The target is a nucleotidyltransferase family protein from Bacillota.

Target sequence: MDLQALFVQDEELMMILRIIAELGLQDSWLAAGTLRNYVWNVLSGKAGLIQASDLDVVFYDVNVSYAETLVLQQDLQQRYPAYQWEIKNQVYMHSHSPNTLPYQNARDAVSKYPERCTAIAARLNNDELELFLPYGDDDIVNFVVQPTPHFLADKKRMQVYRERLAKKDWQEKWPNLQLLDK

Starting minibinder sequence: RRRRRFDSLIEALARFVRARIKFRRYLREHDSGDGDDRAEALAELFRDFRIALGAFEELARRGEISRPDLRMLRRVMRDFVRFRRRFRRRRQ

Structure prediction before any mutation:
């Protein structure tokens, strides 16, 4: 499966990427669960995006506050109410993972997410689709859930990974998922 | 009508936030830039700030500001004051 071709052919997804690009946020991407779930849905014979889909937007700018981010998120939510927009400045997100140093940019943050299959991001750069796949797409296309090297390297981060898997209902949505502890 | 006024406040605040982000990016990329270009970018920023303040004053006069919106506005105004202080110190 060619993820670039898959995403480019979806007019709704491309519209979403244009909306994100028009925000003008530095180092901004559609990322994480949005793209992972999209691929799993399509491979399962379902629509990639559904009404009220969660749209995970990430960016990296030391000069944009949490309050300013919430204003932008609320504006998007009111203008495009078909989706659930979440915008997160990755400058502040390292504190959510144990023993994690501040990130250097959005790609650094994405590379250090709990699961390899969640470490995926997409954006429009000069109207062309750019994919960031630090661990390739094999896990995503084969329904494999395993930790990133960043999480695997620390016992407290692995505890977070395991608790995260225990709380999620992923196998109810995608029964073919292979959840790995290592 | 009420939905329009609420959308107007958030829209005005969002325009101000985007203008501030654009202005700061301009300063980073054009540190030795033309004085006319800086004046125009600064004028755009203050214009969008005035729009946001006007929308706030209108909603306050009508008693239509929700708690979440008021918290959001307070945070934005605090950030603007801090930004102005740093900008003035840099110039002086």
């Amino acid at each position: 499966m060619d993820l670039q071709a898959l995403f480019v052919q979806d007019e709704e997804l491309m519209m979403i990427l244009r909306i994100i690009a028009e925000l003008g946020l530095q180092d901004s991407w559609l990322a994480a669960g949005t793209l992972r779930n999209y691929v799993w849905n399509v491979l399962s014979g379902k629509a990639g995006l559904i009404q009220a889909s969660d749209l995970d937007v990430v960016f990296y700018d030391v000069n944009v506050s949490y309050a300013e981010t919430l204003v932008l998120q609320q504006d998007l939510q009111q203008r495009y109410p078909a989706y659930q927009w979440e915008i997160k400045n990755q400058v502040y997100m390292h504190s959510h993972s144990p023993n994690t140093l501040p990130y250097q940019n959005a790609r650094d943050a994405v590379s250090k997410y709990p699961e390899r299959c969640t470490a995926i991001a997409a954006r429009l750069n000069n109207d062309e689709l750019e994919l960031f796949l630090p661990y390739g797409d094999d896990d995503i296309v084969n329904f494999v859930v395993q930790p990133t090297p960043h999480f695997l390297a620390d016992k407290k981060r692995m505890q977070v990974y395991r608790e995260r898997l225990a709380k999620k209902d992923w196998q109810e949505k995608w029964p073919n998922l292979q959840l790995l502890d290592k | 009508r009420r939905r329009r006024r609420f959308d107007s406040l958030i829209e005005a605040l969002a325009r101000f936030v985007r203008a501030r982000i654009k202005f700061r990016r301009y300063l980073r990329e054009h540190d030795s830039g033309d004085g006319d270009d800086r004046a125009e970018a600064l004028a755009e920023l203050f214009r969008d700030f005035r729009i946001a303040l006007g929308a706030f004053e209108e909603l306050a006069r009508r008693g239509e500001i929700s708690r979440p919106d008021l918290r959001m506005l307070r945070r934005v105004m605090r950030d603007f004051v801090r930004f102005r202080r740093r900008f003035r110190r840099r110039r002086q």

All structures and outcomes described here are computed predictions, and none has been measured.

The first mutant carries D7N and V17K in helix 1. In the starting design, which serves as the baseline, binder Asp7 grazes target Gln78, while Val17 rests against target Glu68, Val71 and Leu72. Should these edits be adopted, the target is predicted to be held far more weakly. No reliable binding pose emerges, and neither edit is kept. Placing a charge against two aliphatic side chains is a plausible cause, although D7N may contribute.

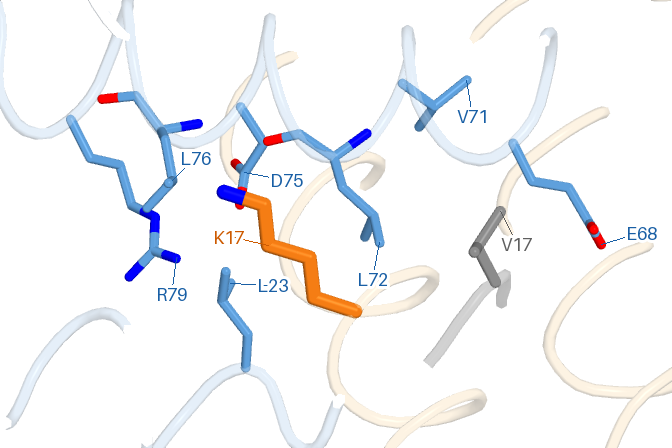
V17K overlaid on the baseline pose near target Glu68, Val71 and Leu72, with the old side chain gray, the new one orange and target residues blue. In every panel, a dashed line is a polar contact in that particular model; some don't hold up in repeat predictions, and the text doesn't count them.

The second mutant combines A14W and D79T. Binder Ala14 lies against target Asp75, and Asp79, in helix 3, hydrogen-bonds to target Ser65 near the like-charged Glu68. Benchmarked against the baseline, this mutant ranks far lower for predicted binding and is discarded. Its placement is uncertain, but an indole may not fit where a methyl group sat, and threonine may not reproduce the hydrogen bond.

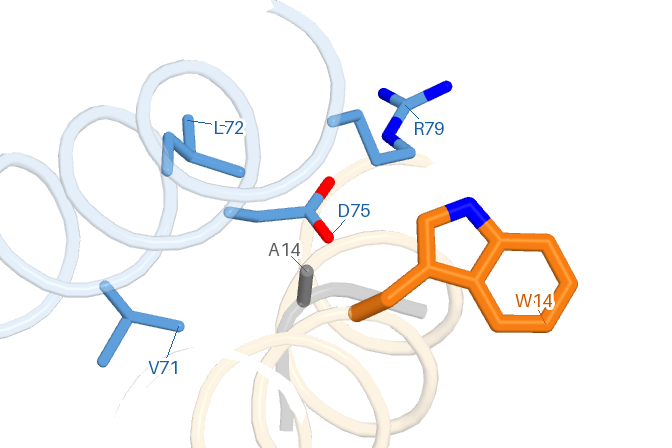
A14W overlaid on the baseline pose, with target Val71, Leu72, Asp75 and Arg79.

V17M, M72F and D79S alter the binder's Val17 and Asp79 contacts together with Met72, which leans from helix 3 onto target Leu70 and Val71. If these edits are engineered into the binder, the target is expected to find it a looser partner. The new contacts cannot be assigned, and the baseline stands. Longer or bulkier side chains may pack poorly around target Val71, even when they remain hydrophobic.

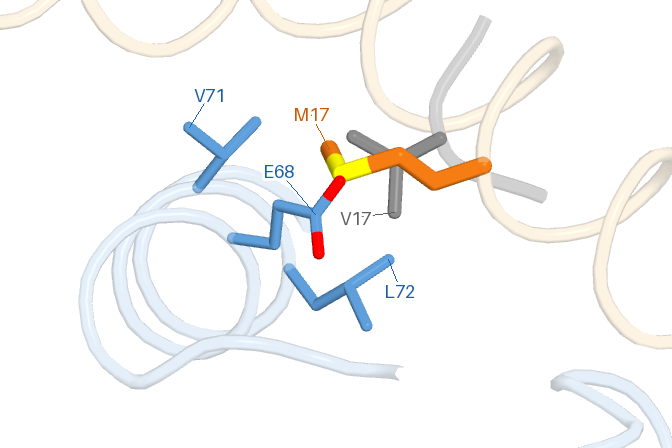
V17M beside target Glu68, Val71 and Leu72.

D7L alone replaces the binder aspartate that brushes target Gln78. The mutant's affinity is estimated to be lower than that of the baseline, so Asp7 stays. Leu7 makes no lasting target contact, and the distant hydrogen bond from binder Asp79 to target Ser65 disappears. This suggests that a peripheral edit can affect how the whole binder sits.

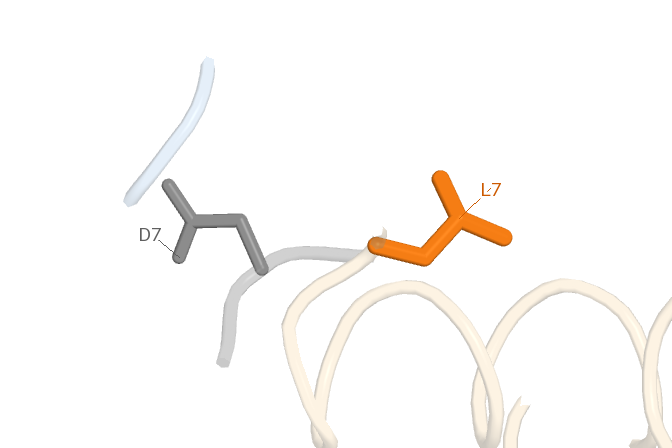
D7L with the baseline binder overlaid on the new pose, and no target residue near enough to draw.

The fifth mutant contains R18Y, I21H and D79A. Binder Arg18 forms a salt bridge with target Asp75, close to the target's positive Arg79; Ile21 covers target Val64, and Asp79 bonds to target Ser65. These edits are expected to weaken the complex greatly and are dropped. No dependable pose is found. Removing an ion pair, an aliphatic contact and a hydrogen bond at once could explain the loss, but their shares cannot be separated.

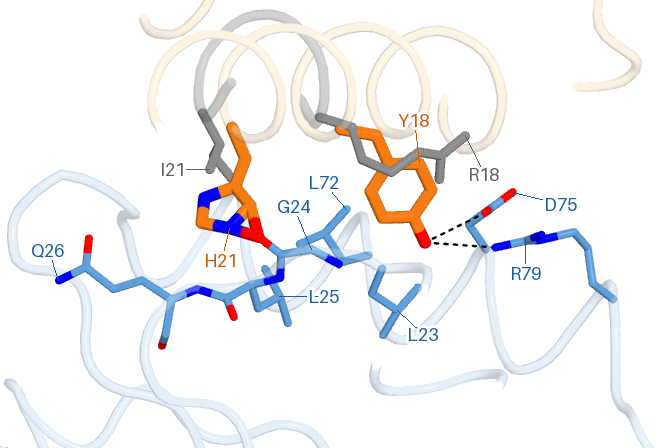
R18Y and I21H among target Leu23, Gly24, Leu72, Asp75 and Arg79.

E11Y puts an aromatic ring in place of binder Glu11, which only skims target Asp75. Per the model, binding moves neither appreciably up nor down, and the baseline is retained. Tyr11 lightly contacts target Asp75 and Arg79, while binder Met72 gains packing against target Ala67. Position 11 seems too peripheral for the ring to add much.

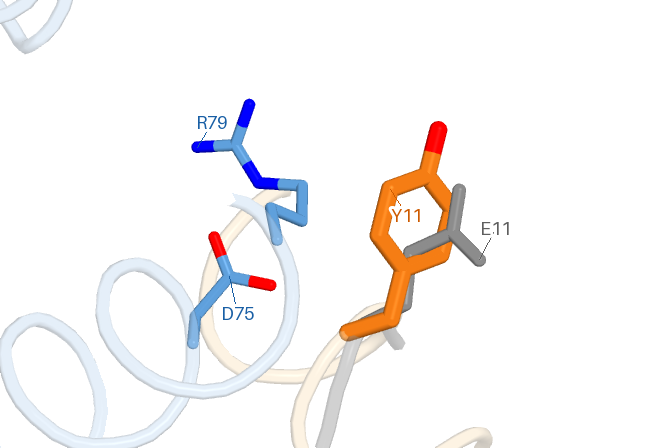
E11Y next to target Asp75 and Arg79.

The seventh mutant pairs F6L with I10V. Binder Phe6 has no persistent target contact, whereas Ile10 sits against target Gln74, Asp75 and Gln78. Should the pair be adopted, the model has the target held more weakly. The bound arrangement is unresolved, and both edits are set aside. Valine may cover less of the target helix, or the smaller residue at position 6 may loosen the binder's own packing.

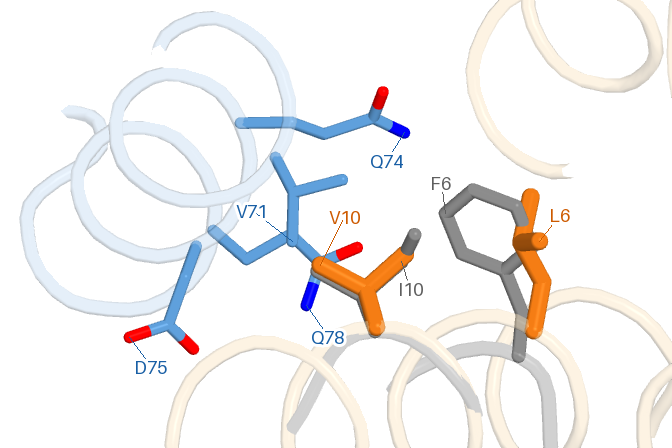
I10V and F6L with target Val71, Gln74, Asp75 and Gln78.

R18I, R28N and M72W involve the binder's salt bridge to target Asp75, its hydrogen bond to target Gln26 and its packing against target Leu70 and Val71, respectively. Benchmarked against the baseline, the mutant ranks lower for computed binding and is not kept. Without a trustworthy pose, the cause is conjectural: isoleucine cannot form an ion pair, asparagine has less reach than arginine, and tryptophan is less adaptable than methionine.

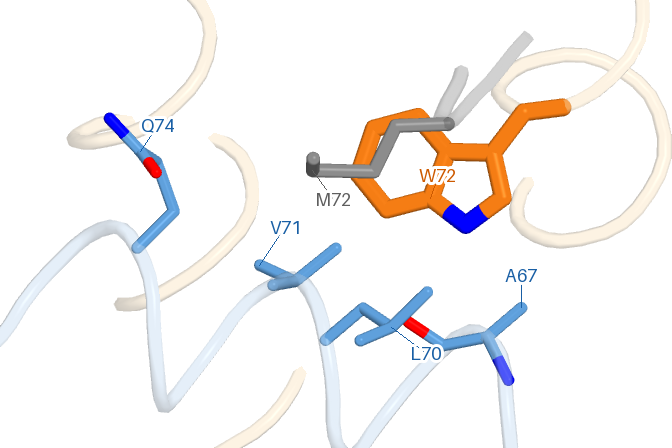
M72W beside target Ala67, Leu70, Val71 and Gln74.

A14G and R18G remove two binder side chains that meet target Asp75, one through packing and the other through charge. If both are engineered in, the target is predicted to find the binder a much looser partner. The model cannot place this mutant with confidence, and it is rejected. Besides deleting contacts, glycines one turn apart probably destabilize helix 1 by freeing its backbone.

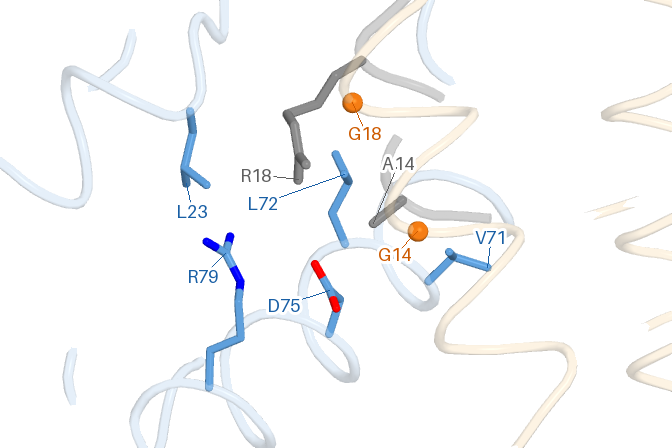
R18G and A14G near target Leu23, Leu72, Asp75 and Arg79.

The tenth mutant introduces I10T and V17R. The two original binder residues lie along one target helix, Ile10 at Gln74, Asp75 and Gln78, and Val17 at Glu68, Val71 and Leu72. Affinity is estimated to be far lower than that of the baseline, which is retained. No credible pose results. As with V17K, a positive charge appears unwelcome despite the nearby target Glu68, though neither mutant isolates that effect.

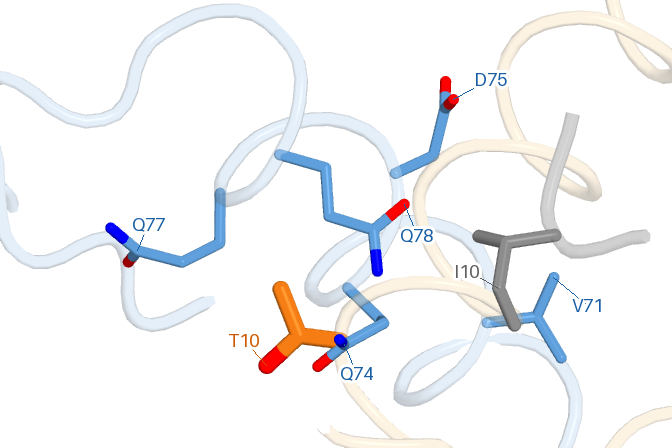
I10T overlaid on the baseline pose, with target Gln74, Asp75 and Gln78.

V17I adds one methylene group to the binder residue facing target Glu68, Val71 and Leu72. This edit is expected to strengthen the complex, and the mutant becomes the baseline. Ile17 has the same target neighbors as valine. It probably fills the space between them more completely while remaining nonpolar and β-branched, a combination that lysine, arginine and methionine all lack.

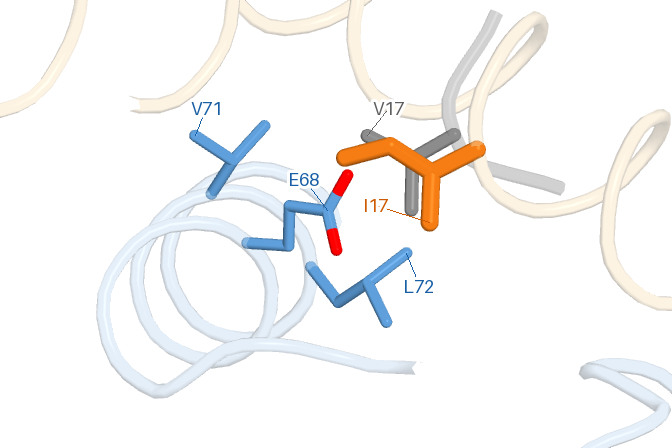
V17I against target Glu68, Val71 and Leu72.

A14K and R18Q are made on this new baseline. Binder Ala14 still meets target Asp75, while Arg18 now lies on target Leu72 and hydrogen-bonds to the backbone of target Glu22. Per the model, binding moves sharply downward, and the pair is abandoned. The new contacts are indeterminate. Lysine could in principle pair with target Asp75, but may be too long for this position, and glutamine may not replace the arginine's contacts.

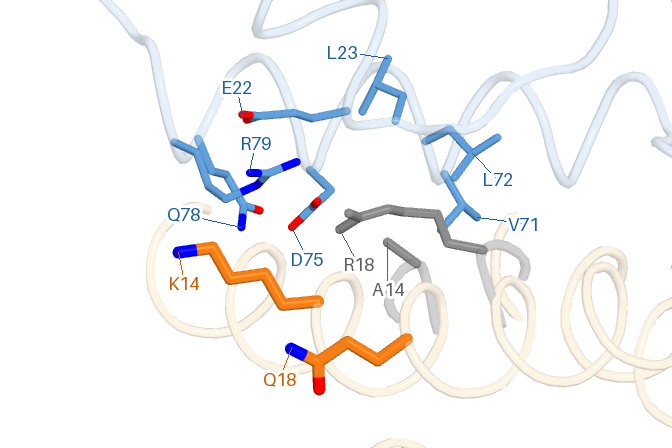
R18Q and A14K overlaid on the baseline pose near target Glu22, Leu72, Asp75 and Arg79.

The thirteenth mutant carries A14E and M72Q. Binder Ala14 adjoins target Asp75, and Met72 here spans target Ala67, Leu70 and Val71. Should these edits be adopted, the target is predicted to be held far more weakly, so neither is carried forward. The model settles on no clear complex. Glutamate would likely repel target Asp75, and glutamine would bring a polar amide to a nonpolar patch.

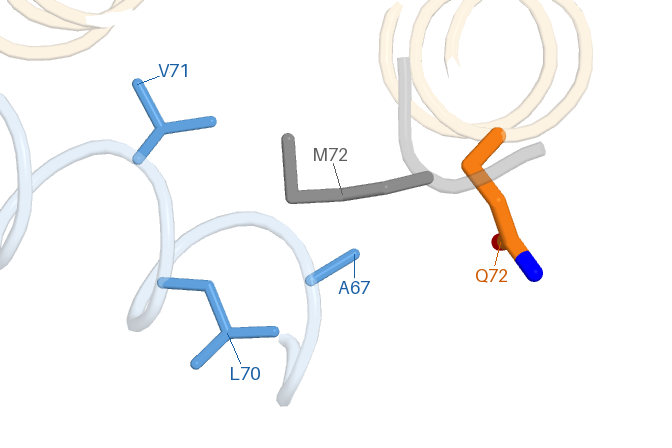
M72Q overlaid on the baseline pose, with target Ala67, Leu70 and Val71.

S8N, A14S and A19K all fall in helix 1 of the binder. Of the original residues, only Ala14 steadily touches the target, at Asp75. Benchmarked against the baseline, the mutant ranks higher for predicted binding, and all three edits join V17I. Ser14 preserves the packing and adds a hydrogen bond to target Asp75, while Asn8 and Lys19 form no stable target contacts. A small hydroxyl-bearing side chain beside the carboxylate is the most visible explanation, but indirect contributions from the other edits cannot be excluded.

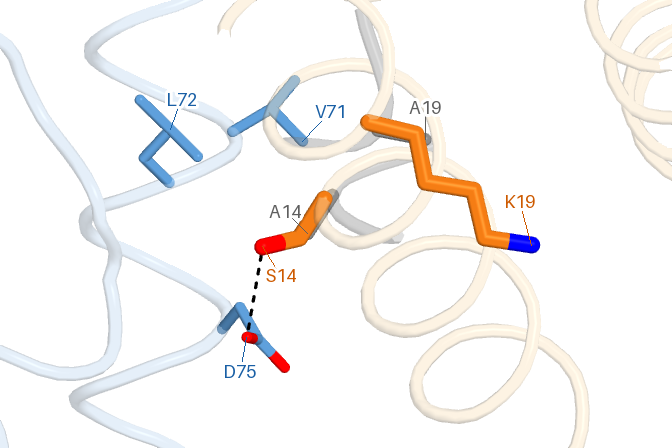
A14S and A19K with target Val71, Leu72 and Asp75.

The fifteenth mutant combines D7N with L13E. Binder Asp7 now rests on target Gln78 and bonds to it through the binder's backbone, while Leu13 only just reaches target Val71. If these edits are engineered in, the target is expected to find the binder a far looser partner, and the baseline is unchanged. No pose is well supported. Glutamate may disturb the binder's core or the edge of the hydrophobic contact, although a cost from losing Asp7 is also possible.

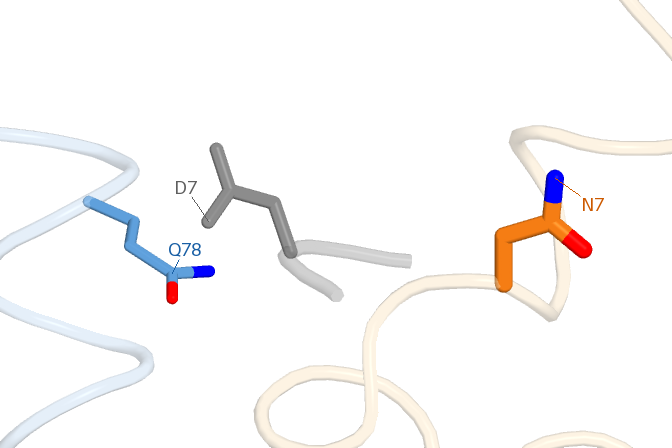
D7N overlaid on the baseline pose beside target Gln78.

The sixteenth mutant contains R20K and I51G. Binder Arg20 forms a salt bridge with target Glu68 and a hydrogen bond to the backbone of target Asn63; Ile51, in helix 2, has no sustained target contact. Affinity is estimated to be higher than that of the baseline, and both edits are kept. Lys20 retains the salt bridge but loses the hydrogen bond, and Gly51 gains no contact. The contacts do not explain the improvement, and neither edit can be credited alone.

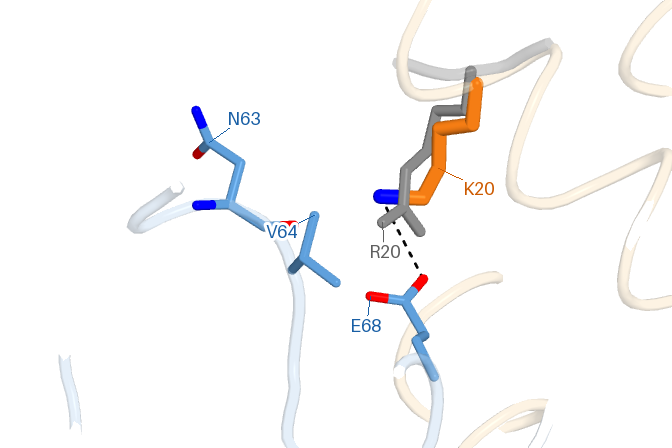
R20K near target Asn63, Val64 and Glu68.

The best design overall therefore carries S8N, A14S, V17I, A19K, R20K and I51G. It ranks far above the starting design for predicted binding, with a confidently modelled interface.

Final sequence: RRRRRFDNLIEALSRFIRKKIKFRRYLREHDSGDGDDRAEALAELFRDFRGALGAFEELARRGEISRPDLRMLRRVMRDFVRFRRRFRRRRQ

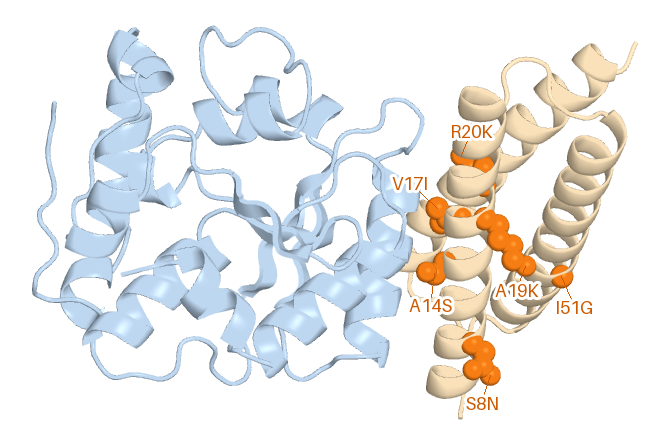
The whole final complex, with the target pale blue, the binder pale orange and side chains that differ from the start as orange spheres.

The predictions favor a binder that lays helices 1 and 3 against the target helix running from Ala67 to Arg79. Medium-sized nonpolar binder residues carry the packing: Ile17 on target Glu68, Val71 and Leu72, Ile10 on Gln74, Asp75 and Gln78, and Met72 on Leu70 and Val71. Binder Ile21 and Val76 extend this surface to target Val64 and Ala67. Isoleucine at position 17 is the only gain traced to a single edit.

Around this packing, the favored design meets target Asp75 with a small hydrogen-bond donor at position 14 and arginine at 18, and target Glu68 with a positive side chain at 20. At the rim, binder Asp7, Arg25, Arg28 and Asp79 hydrogen-bond to target Gln78, Gly24, Gln26 and Ser65, respectively.

The predictions disfavor leucine at binder position 7. More tentatively, since the edits occur in combination, they disfavor charge at 13 or 17, bulk, charge or glycine at 14, a smaller residue at 10, aromatic or polar replacements for Met72, and the loss of Arg18 or Asp79.